Biochemist: What are we starting from?

Structural biologist: The target is an ArsR/SmtB family transcription factor from Paenibacillus: MRTLFHPKIEDIQLTMVFHALSDPTRLDMVRGMLLDPLFNCSARYPNIPKSTRSHHLRILRESGLVLVEPVGTSQSVSIRREELDSRFPGLLDTITNTINPI

The binder is a nanobody, numbered sequentially along its chain: QVQLVESGGRLVQTGGSLRLSCAASGDTSSIWATGWFRQAPGKEREFVAAISSSGRYSYYADSVAGRFTISRDNAKNTVALQMNSLKPEDTAIYYCAALLRSSRGNKYDYWGQGTQVTVSS

Structure prediction before any mutation:
């Protein structure tokens, strides 16, 4: 049975975080997970294929931004907020407070 | 430590507009985001919209996107929800809530008592 990779907080690289956030869908996913406690990826993105949503979640998970845990036949998805605030002060504030100028 | 008071809920006709207000007091500098939630009778509470403490970023549920606008007046410590093109399914008690910088994850720890919005045909 395969385990899901999550980097340890000390191993999270800022460059991997920026790579993960370089996609508009992934940025919207992170913002939704930060602001909407009822966030549901399949409900939010019904027109994005499941394989594409899984790909986005994998990138976010492997960057250290998102914790994905199996719960029975489904998944629990959340932001590693406390760890990220400790390691990268101000990062999550920037994500939720930046205007999209273009 | 933070108090939230909603106002502006009332009866309106389908297609109408309504503006809700949320006044924050107490330790308002600790607020990271302010959100609006709603709950119709017999249904689970639903996320409506949230705005960052700076007022620069707003996030909307798909069911209200394009019809509702959340805005912030930091000078008055108020957050407004402008609701246009109202539908009967928007009928609910609307709650203002605060997400603090100290909150765990995205748990909104402070809530107002709610304001009733009723949209009639």
């Amino acid at each position: 049975m395969r385990t899901l990779f999550h980097p340890k907080i000390e191993d999270i690289q800022l460059t991997m975080v920026f790579h993960a956030l370089s996609d508009p869908t992934r940025l919207d996913m992170v913002r939704g997970m930060l602001l909407d406690p009822l966030f549901n990826c399949s409900a939010r993105y019904p027109n994005i294929p499941k394989s594409t949503r899984s790909h986005h979640l994998r990138i976010l998970r492997e960057s250290g931004l998102v914790l994905v845990e199996p719960v029975g036949t489904s998944q629990s998805v959340s932001i590693r907020r406390e760890e990220l605030d400790s390691r990268f002060p101000g990062l999550l504030d920037t994500i939720t407070n930046t205007i999209n100028p273009i | 430590q933070v108090q939230l008071v909603e106002s502006g809920g009332r009866l309106v006709q389908t297609g109408g507009s309504l503006r809700l207000s949320c006044a924050a007091s107490g330790d308002t500098s600790s607020i990271w985001a302010t959100g609006w939630f709603r709950q119709a009778p017999g249904k689970e509470r639903e996320f409506v919209a949230a705005i960052s403490s700076s007022g620069r970023y707003s996030y909307y549920a798909d069911s209200v996107a394009g019809r509702f606008t959340i805005s912030r007046d930091n000078a008055k410590n108020t957050v407004a929800l402008q609701m246009n093109s109202l539908k009967p399914e928007d009928t609910a008690i609307y709650y203002c809530a605060a997400l603090l910088r100290s909150s765990r994850g995205n748990k909104y720890d402070y809530w107002g008592q709610g304001t009733q919005v009723t949209v009639s045909s």

All structures and binding effects here are predicted by computation, not measured.

Biochemist: How does the nanobody sit?

Structural biologist: Its CDR2 lies against the target's R31 to L35, R44 and the helix end around N97. CDR3 reaches the target's M33 to P37, R81, E82 and D93. W32 in CDR1 rests among the target's L34, R81, L92 and T96, while the framework meets the target's D36, P37 and R44.

Biochemist: The first step is S52G in CDR2, where the serine hydrogen-bonds to the target's N97. What happens?

Structural biologist: Predicted binding is improved, and this becomes the working design. Glycine only grazes the target's T96 and N97. Its small size or backbone freedom may help the loop settle, though the contacts alone don't explain the gain.

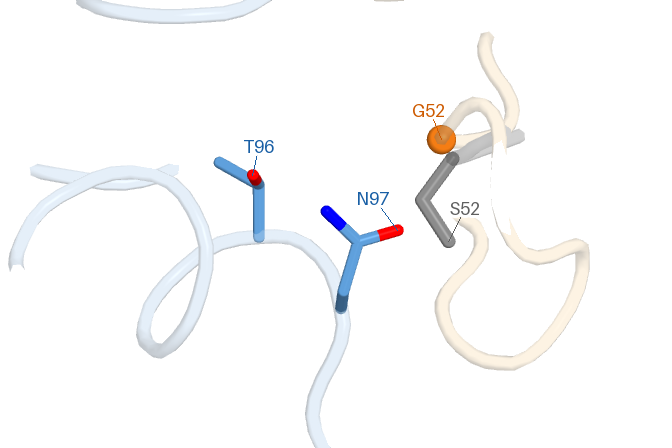
S52G beside the target's T96 and N97, with the old side chain gray, the new one orange and target residues blue. These views use one predicted model apiece and draw its polar contacts as dashes; some don't hold up in repeat predictions, and the text doesn't count them.

Biochemist: What about Y57T? That CDR2 tyrosine lies against the target's R31, L35, T96 and N100.

Structural biologist: Predicted binding is essentially unchanged, so the tyrosine stays. Threonine loses the target's L35 and N100 but hydrogen-bonds to its backbone at T96, N97 and T98. The ring seems dispensable.

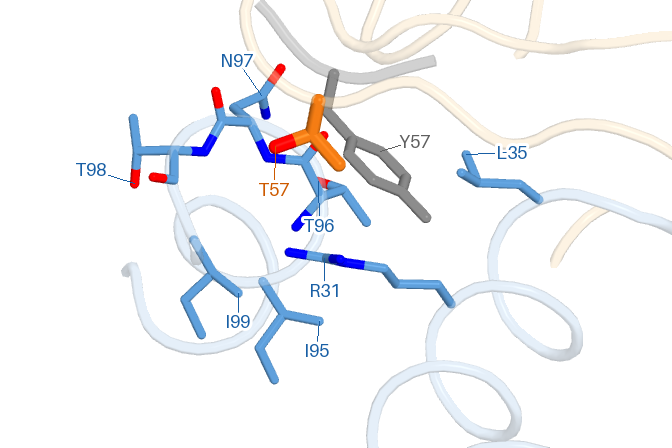
Y57T with the target's R31, L35 and I95 to I99.

Biochemist: Next, S54Q with Y57K. Besides changing that tyrosine, this replaces a CDR2 serine that hydrogen-bonds to the target's N97 through both backbone and side chain.

Structural biologist: The pair reduces predicted binding and is dropped. Q54 keeps only the backbone bond, and K57 puts a positive charge near the target's R31. Repulsion is plausible, but the two effects can't be separated.

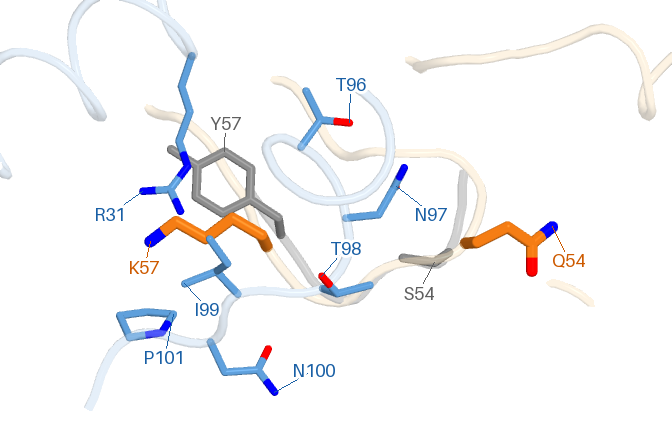
Y57K and S54Q with the target's R31 and T96 to P101.

Biochemist: And Y59N? This CDR2 tyrosine covers the target's R31, G32, L35 and R44, and hydrogen-bonds to R44.

Structural biologist: Predicted binding is sharply reduced, and we keep the tyrosine. No reliable binding arrangement emerges. Asparagine is probably too small and polar to replace a ring spread over that surface.

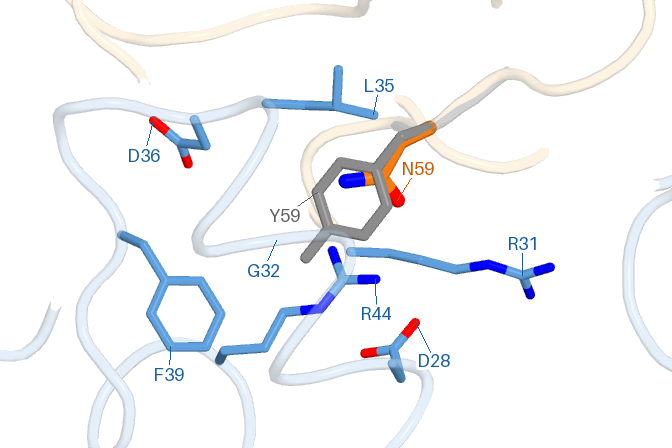
Y59N laid onto the earlier design's pose, near the target's R31, G32, L35 and R44.

Biochemist: What about S54D with S58D? S54 has its bonds to the target's N97, and S58, also in CDR2, brushes the target's N100.

Structural biologist: Together they reduce predicted binding, so neither is kept. D54 touches the target's N97 without hydrogen bonds, and D58 makes no consistent contact. Bringing unpaired charges to the interface may be costly, but either mutation could be responsible.

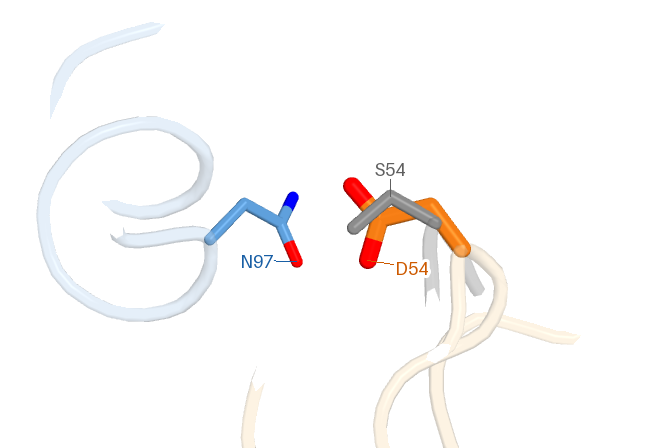
S54D beside the target's N97.

Biochemist: In CDR3, L100 hydrogen-bonds through its backbone to the target's R81. How does L100T fare?

Structural biologist: It leaves predicted binding about the same and isn't adopted. Threonine only skims the target's R81, while the binder's R56 settles against the target's N97. The leucine side chain apparently contributes little.

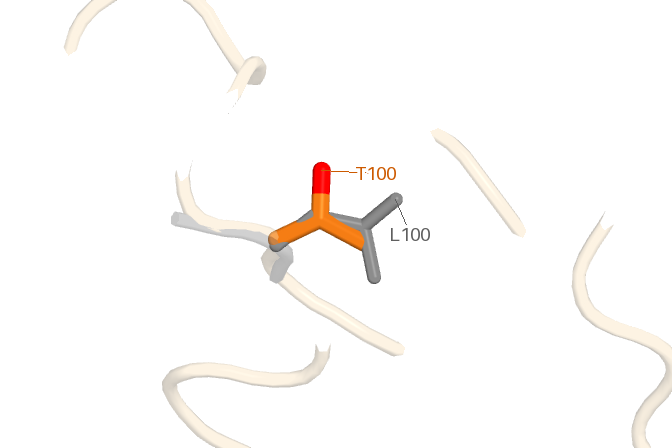
L100T, with no target residue close enough to be drawn.

Biochemist: Then R56N in CDR2. In the working design, that arginine lightly touches the target's N97 to N100.

Structural biologist: Again predicted binding is unchanged, so arginine stays. Asparagine just brushes the target's T98. This peripheral position doesn't seem to need a positive charge.

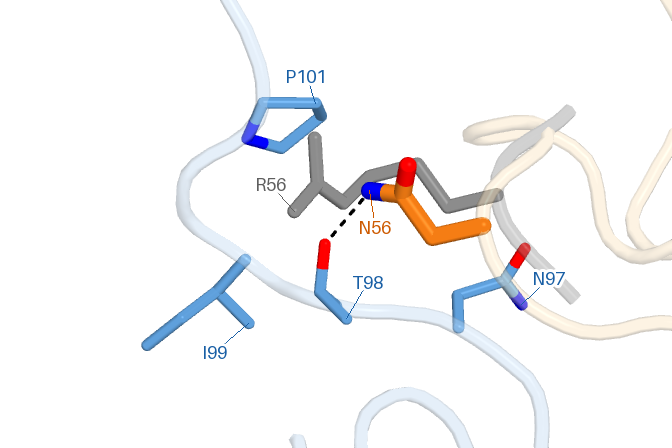
R56N near the target's N97, T98, I99 and P101.

Biochemist: What does Y57G do, removing the ring from the target's R31, L35, T96 and N100?

Structural biologist: It improves predicted binding and joins S52G in the working design. Glycine makes only faint contacts, but the binder's neighboring S58 gains a backbone hydrogen bond to the target's R31. Since threonine gave no gain, I suspect the loop benefits from glycine's flexibility or from having no side chain here at all.

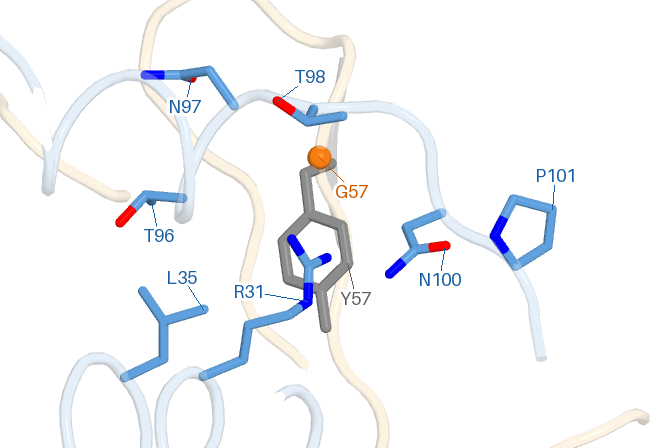
Y57G with nearby target residues, including R31, L35, T96 and N97.

Biochemist: Now Y59W with L100R. Y59 covers the target's R31, G32, L35 and R44, and L100 has its backbone bond to the target's R81.

Structural biologist: Predicted binding is reduced, and the working design stands. R100 keeps the backbone bond. W59 reaches the target's D36 and F39 but loses L35 and the hydrogen bond to R44, and the binder's Y108 also stops resting on L35. The larger ring may fit poorly, though the added arginine could contribute.

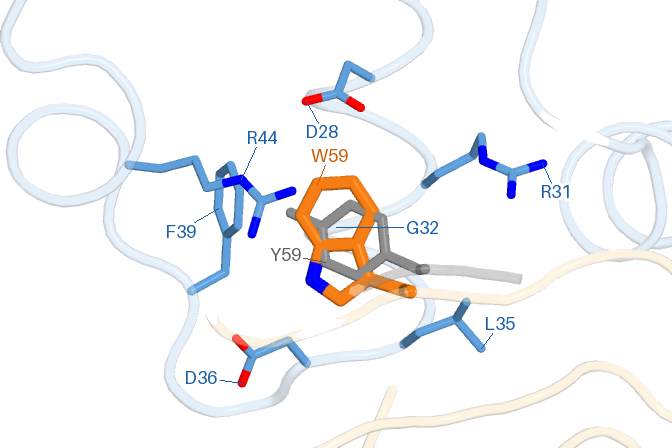
Y59W with the target's R31, G32, L35, D36, F39 and R44.

Biochemist: And W32F in CDR1? The tryptophan contacts the target's L34, R81, L92, D93 and T96, with a hydrogen bond to D93.

Structural biologist: There is no clear change in predicted binding, and tryptophan stays. Phenylalanine retains the target's L92, D93 and T96 without the hydrogen bond. A smaller aromatic ring appears sufficient.

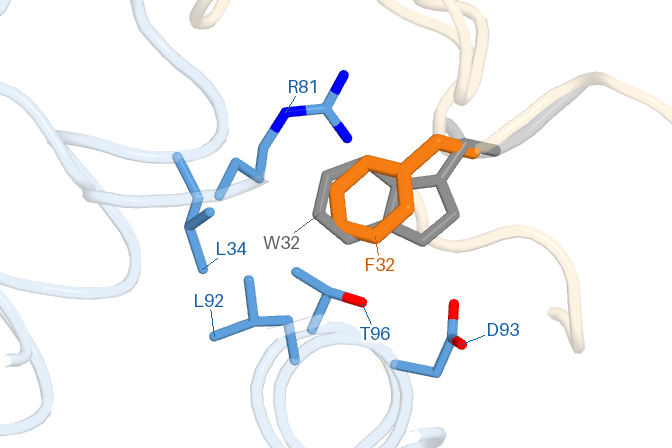
W32F among the target's L34, R81, L92, D93 and T96.

Biochemist: What about Y59T, replacing the ring that spans the target's R31, G32, L35 and R44?

Structural biologist: That brings a large reduction in predicted binding and is discarded. Threonine contacts only the target's L35. Elsewhere, the binder's S58 loses its bond to R31, D62 its salt bridge to R44, and W32 its close fit against D93. The ring probably helps hold the surrounding interface in place.

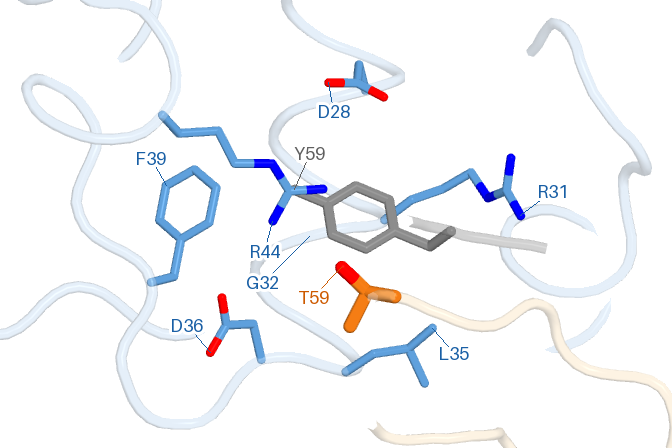
Y59T near the target's R31, G32, L35 and R44.

Biochemist: Next, S54P with R56Q. S54 hydrogen-bonds to the target's N97, and R56 grazes the target's N97 to I99.

Structural biologist: Predicted binding improves, and both are carried forward. P54 hardly contacts the target's N97, but the binder's G55 gains a backbone bond to it, and Q56 rests on the target's I99. The binder's L100 loses its bond to R81, and W32 its close fit against D93. Proline may fix a favorable turn, although neither mutation can be credited alone. The serine's bonds are evidently replaceable.

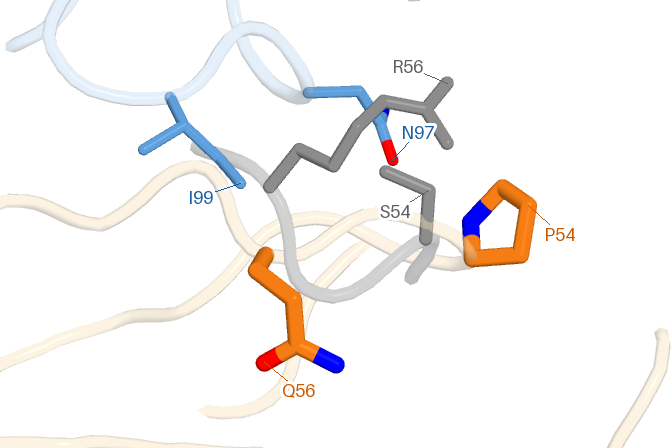
R56Q and S54P with the target's N97 and I99.

Biochemist: How does Y59N fare with this reshaped loop? The tyrosine still covers the target's R31, G32, L35 and R44.

Structural biologist: Once more, predicted binding is greatly reduced, with no dependable pose, so Y59 remains. The changes nearby apparently can't make up for the missing ring.

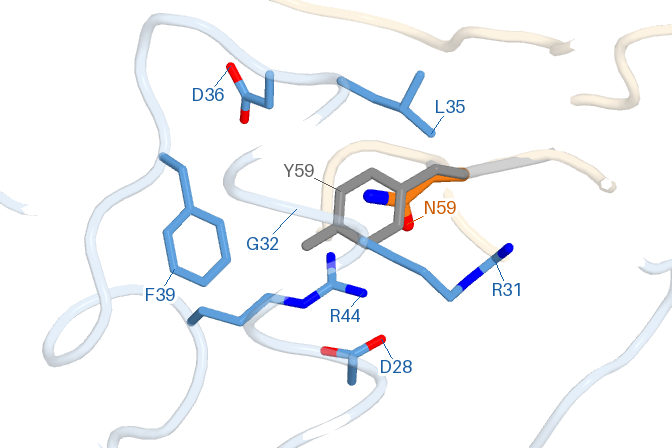
Y59N laid onto the preceding design's pose, with the target's R31, G32, L35 and R44.

Biochemist: What about S53L in CDR2 with S103N in CDR3? Their backbones hydrogen-bond to the target's N97 and R81, respectively.

Structural biologist: The combination strongly reduces predicted binding and is set aside. The complex has no trustworthy arrangement, so contacts can't explain it. Either larger side chain might disturb its loop.

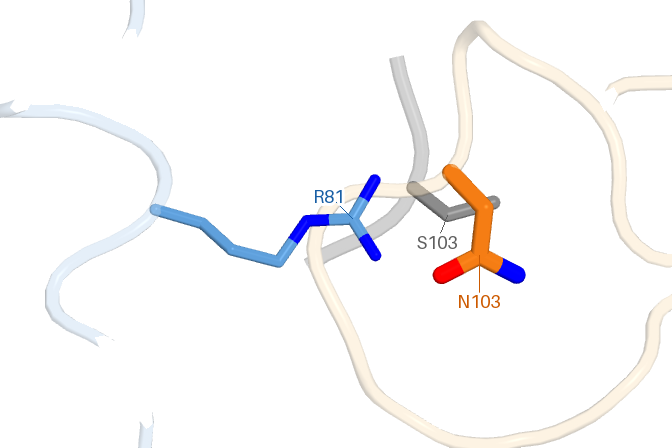
S103N near the target's R81.

Biochemist: And Y59F, which removes the hydroxyl bonded to the target's R44?

Structural biologist: Predicted binding holds about level, and the working design keeps tyrosine. Phenylalanine still covers the target's R31, G32, L35 and R44, and adds F39. Taken with asparagine and threonine, this suggests that the ring matters much more than its hydrogen bond.

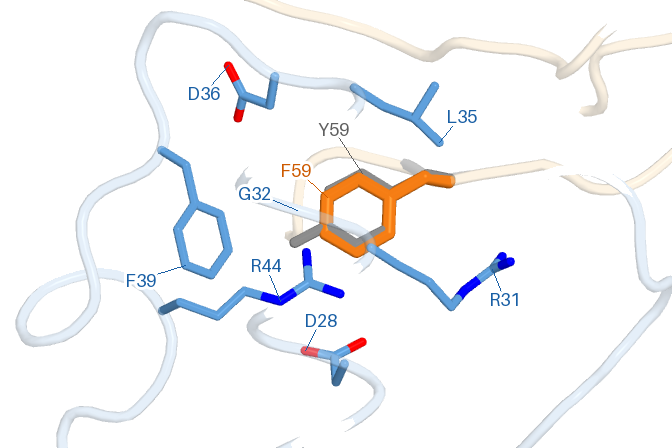
Y59F with the target's R31, G32, L35, F39 and R44.

Biochemist: In CDR3, consider G105I with Y108L. G105 bonds through its backbone to the target's R81 and E82. Y108 lies on the target's L35 and P37 and hydrogen-bonds to the L35 backbone.

Structural biologist: With these, predicted binding is reduced, and neither is retained. Neither new residue holds a steady contact. The binder's N106 loses its bond to the target's D36 backbone, W32 trades its D93 bond for one to the L34 backbone, and F37 picks up L38. CDR3 probably shifts, whether from losing the glycine, the ring or both.

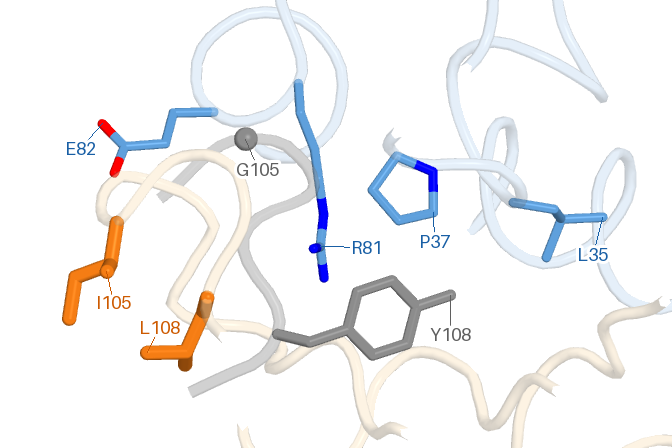
Y108L and G105I with the target's L35, P37, R81 and E82.

Biochemist: What does S53D do, where the serine's backbone bonds to the target's N97?

Structural biologist: It leaves predicted binding effectively unchanged and isn't adopted. Aspartate keeps that bond, as a backbone interaction allows, and the binder's L100 regains its bond to the target's R81.

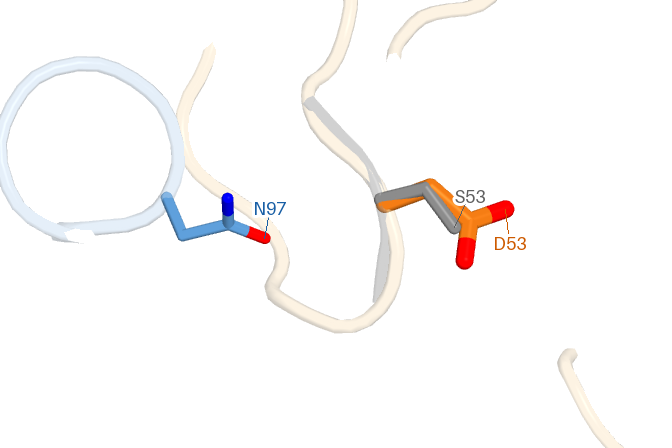
S53D beside the target's N97.

Biochemist: Which design comes out best?

Structural biologist: The one carrying S52G, S54P, R56Q and Y57G, all in CDR2. Its predicted binding is greatly improved over the start, and its modelled interface is confident: QVQLVESGGRLVQTGGSLRLSCAASGDTSSIWATGWFRQAPGKEREFVAAIGSPGQGSYYADSVAGRFTISRDNAKNTVALQMNSLKPEDTAIYYCAALLRSSRGNKYDYWGQGTQVTVSS

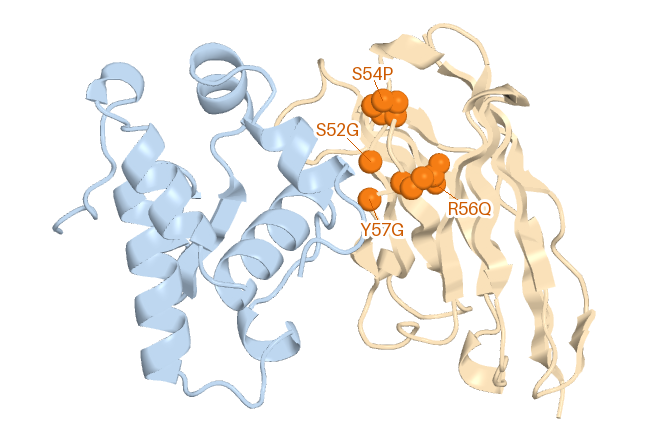
The final complex, with the target pale blue, the binder pale orange and side chains that differ from the start as orange spheres.

Biochemist: So what does this target want from a binder?

Structural biologist: The predictions favor a tyrosine or phenylalanine ring at binder position 59, over the target's R31, G32, L35 and R44. They also favor a CDR2 whose backbone meets the target's N97 and R31, with glycines at 52 and 57 and the P54 and Q56 pair. At binder position 32, either tryptophan or phenylalanine serves.

The best model also keeps salt bridges from the binder's D62 to the target's R44 and from R101 to D93, though neither binder residue was varied. Its CDR3 holds the target's R81 and E82 through backbone bonds, and the M33 to P37 stretch through N106 and Y108.

Above all, avoid small polar residues at binder position 59. Evidence from paired mutations also cautions against lysine near the target's R31, aspartates at binder positions 54 and 58 together, enlarging both S53 and S103, and replacing both G105 and Y108.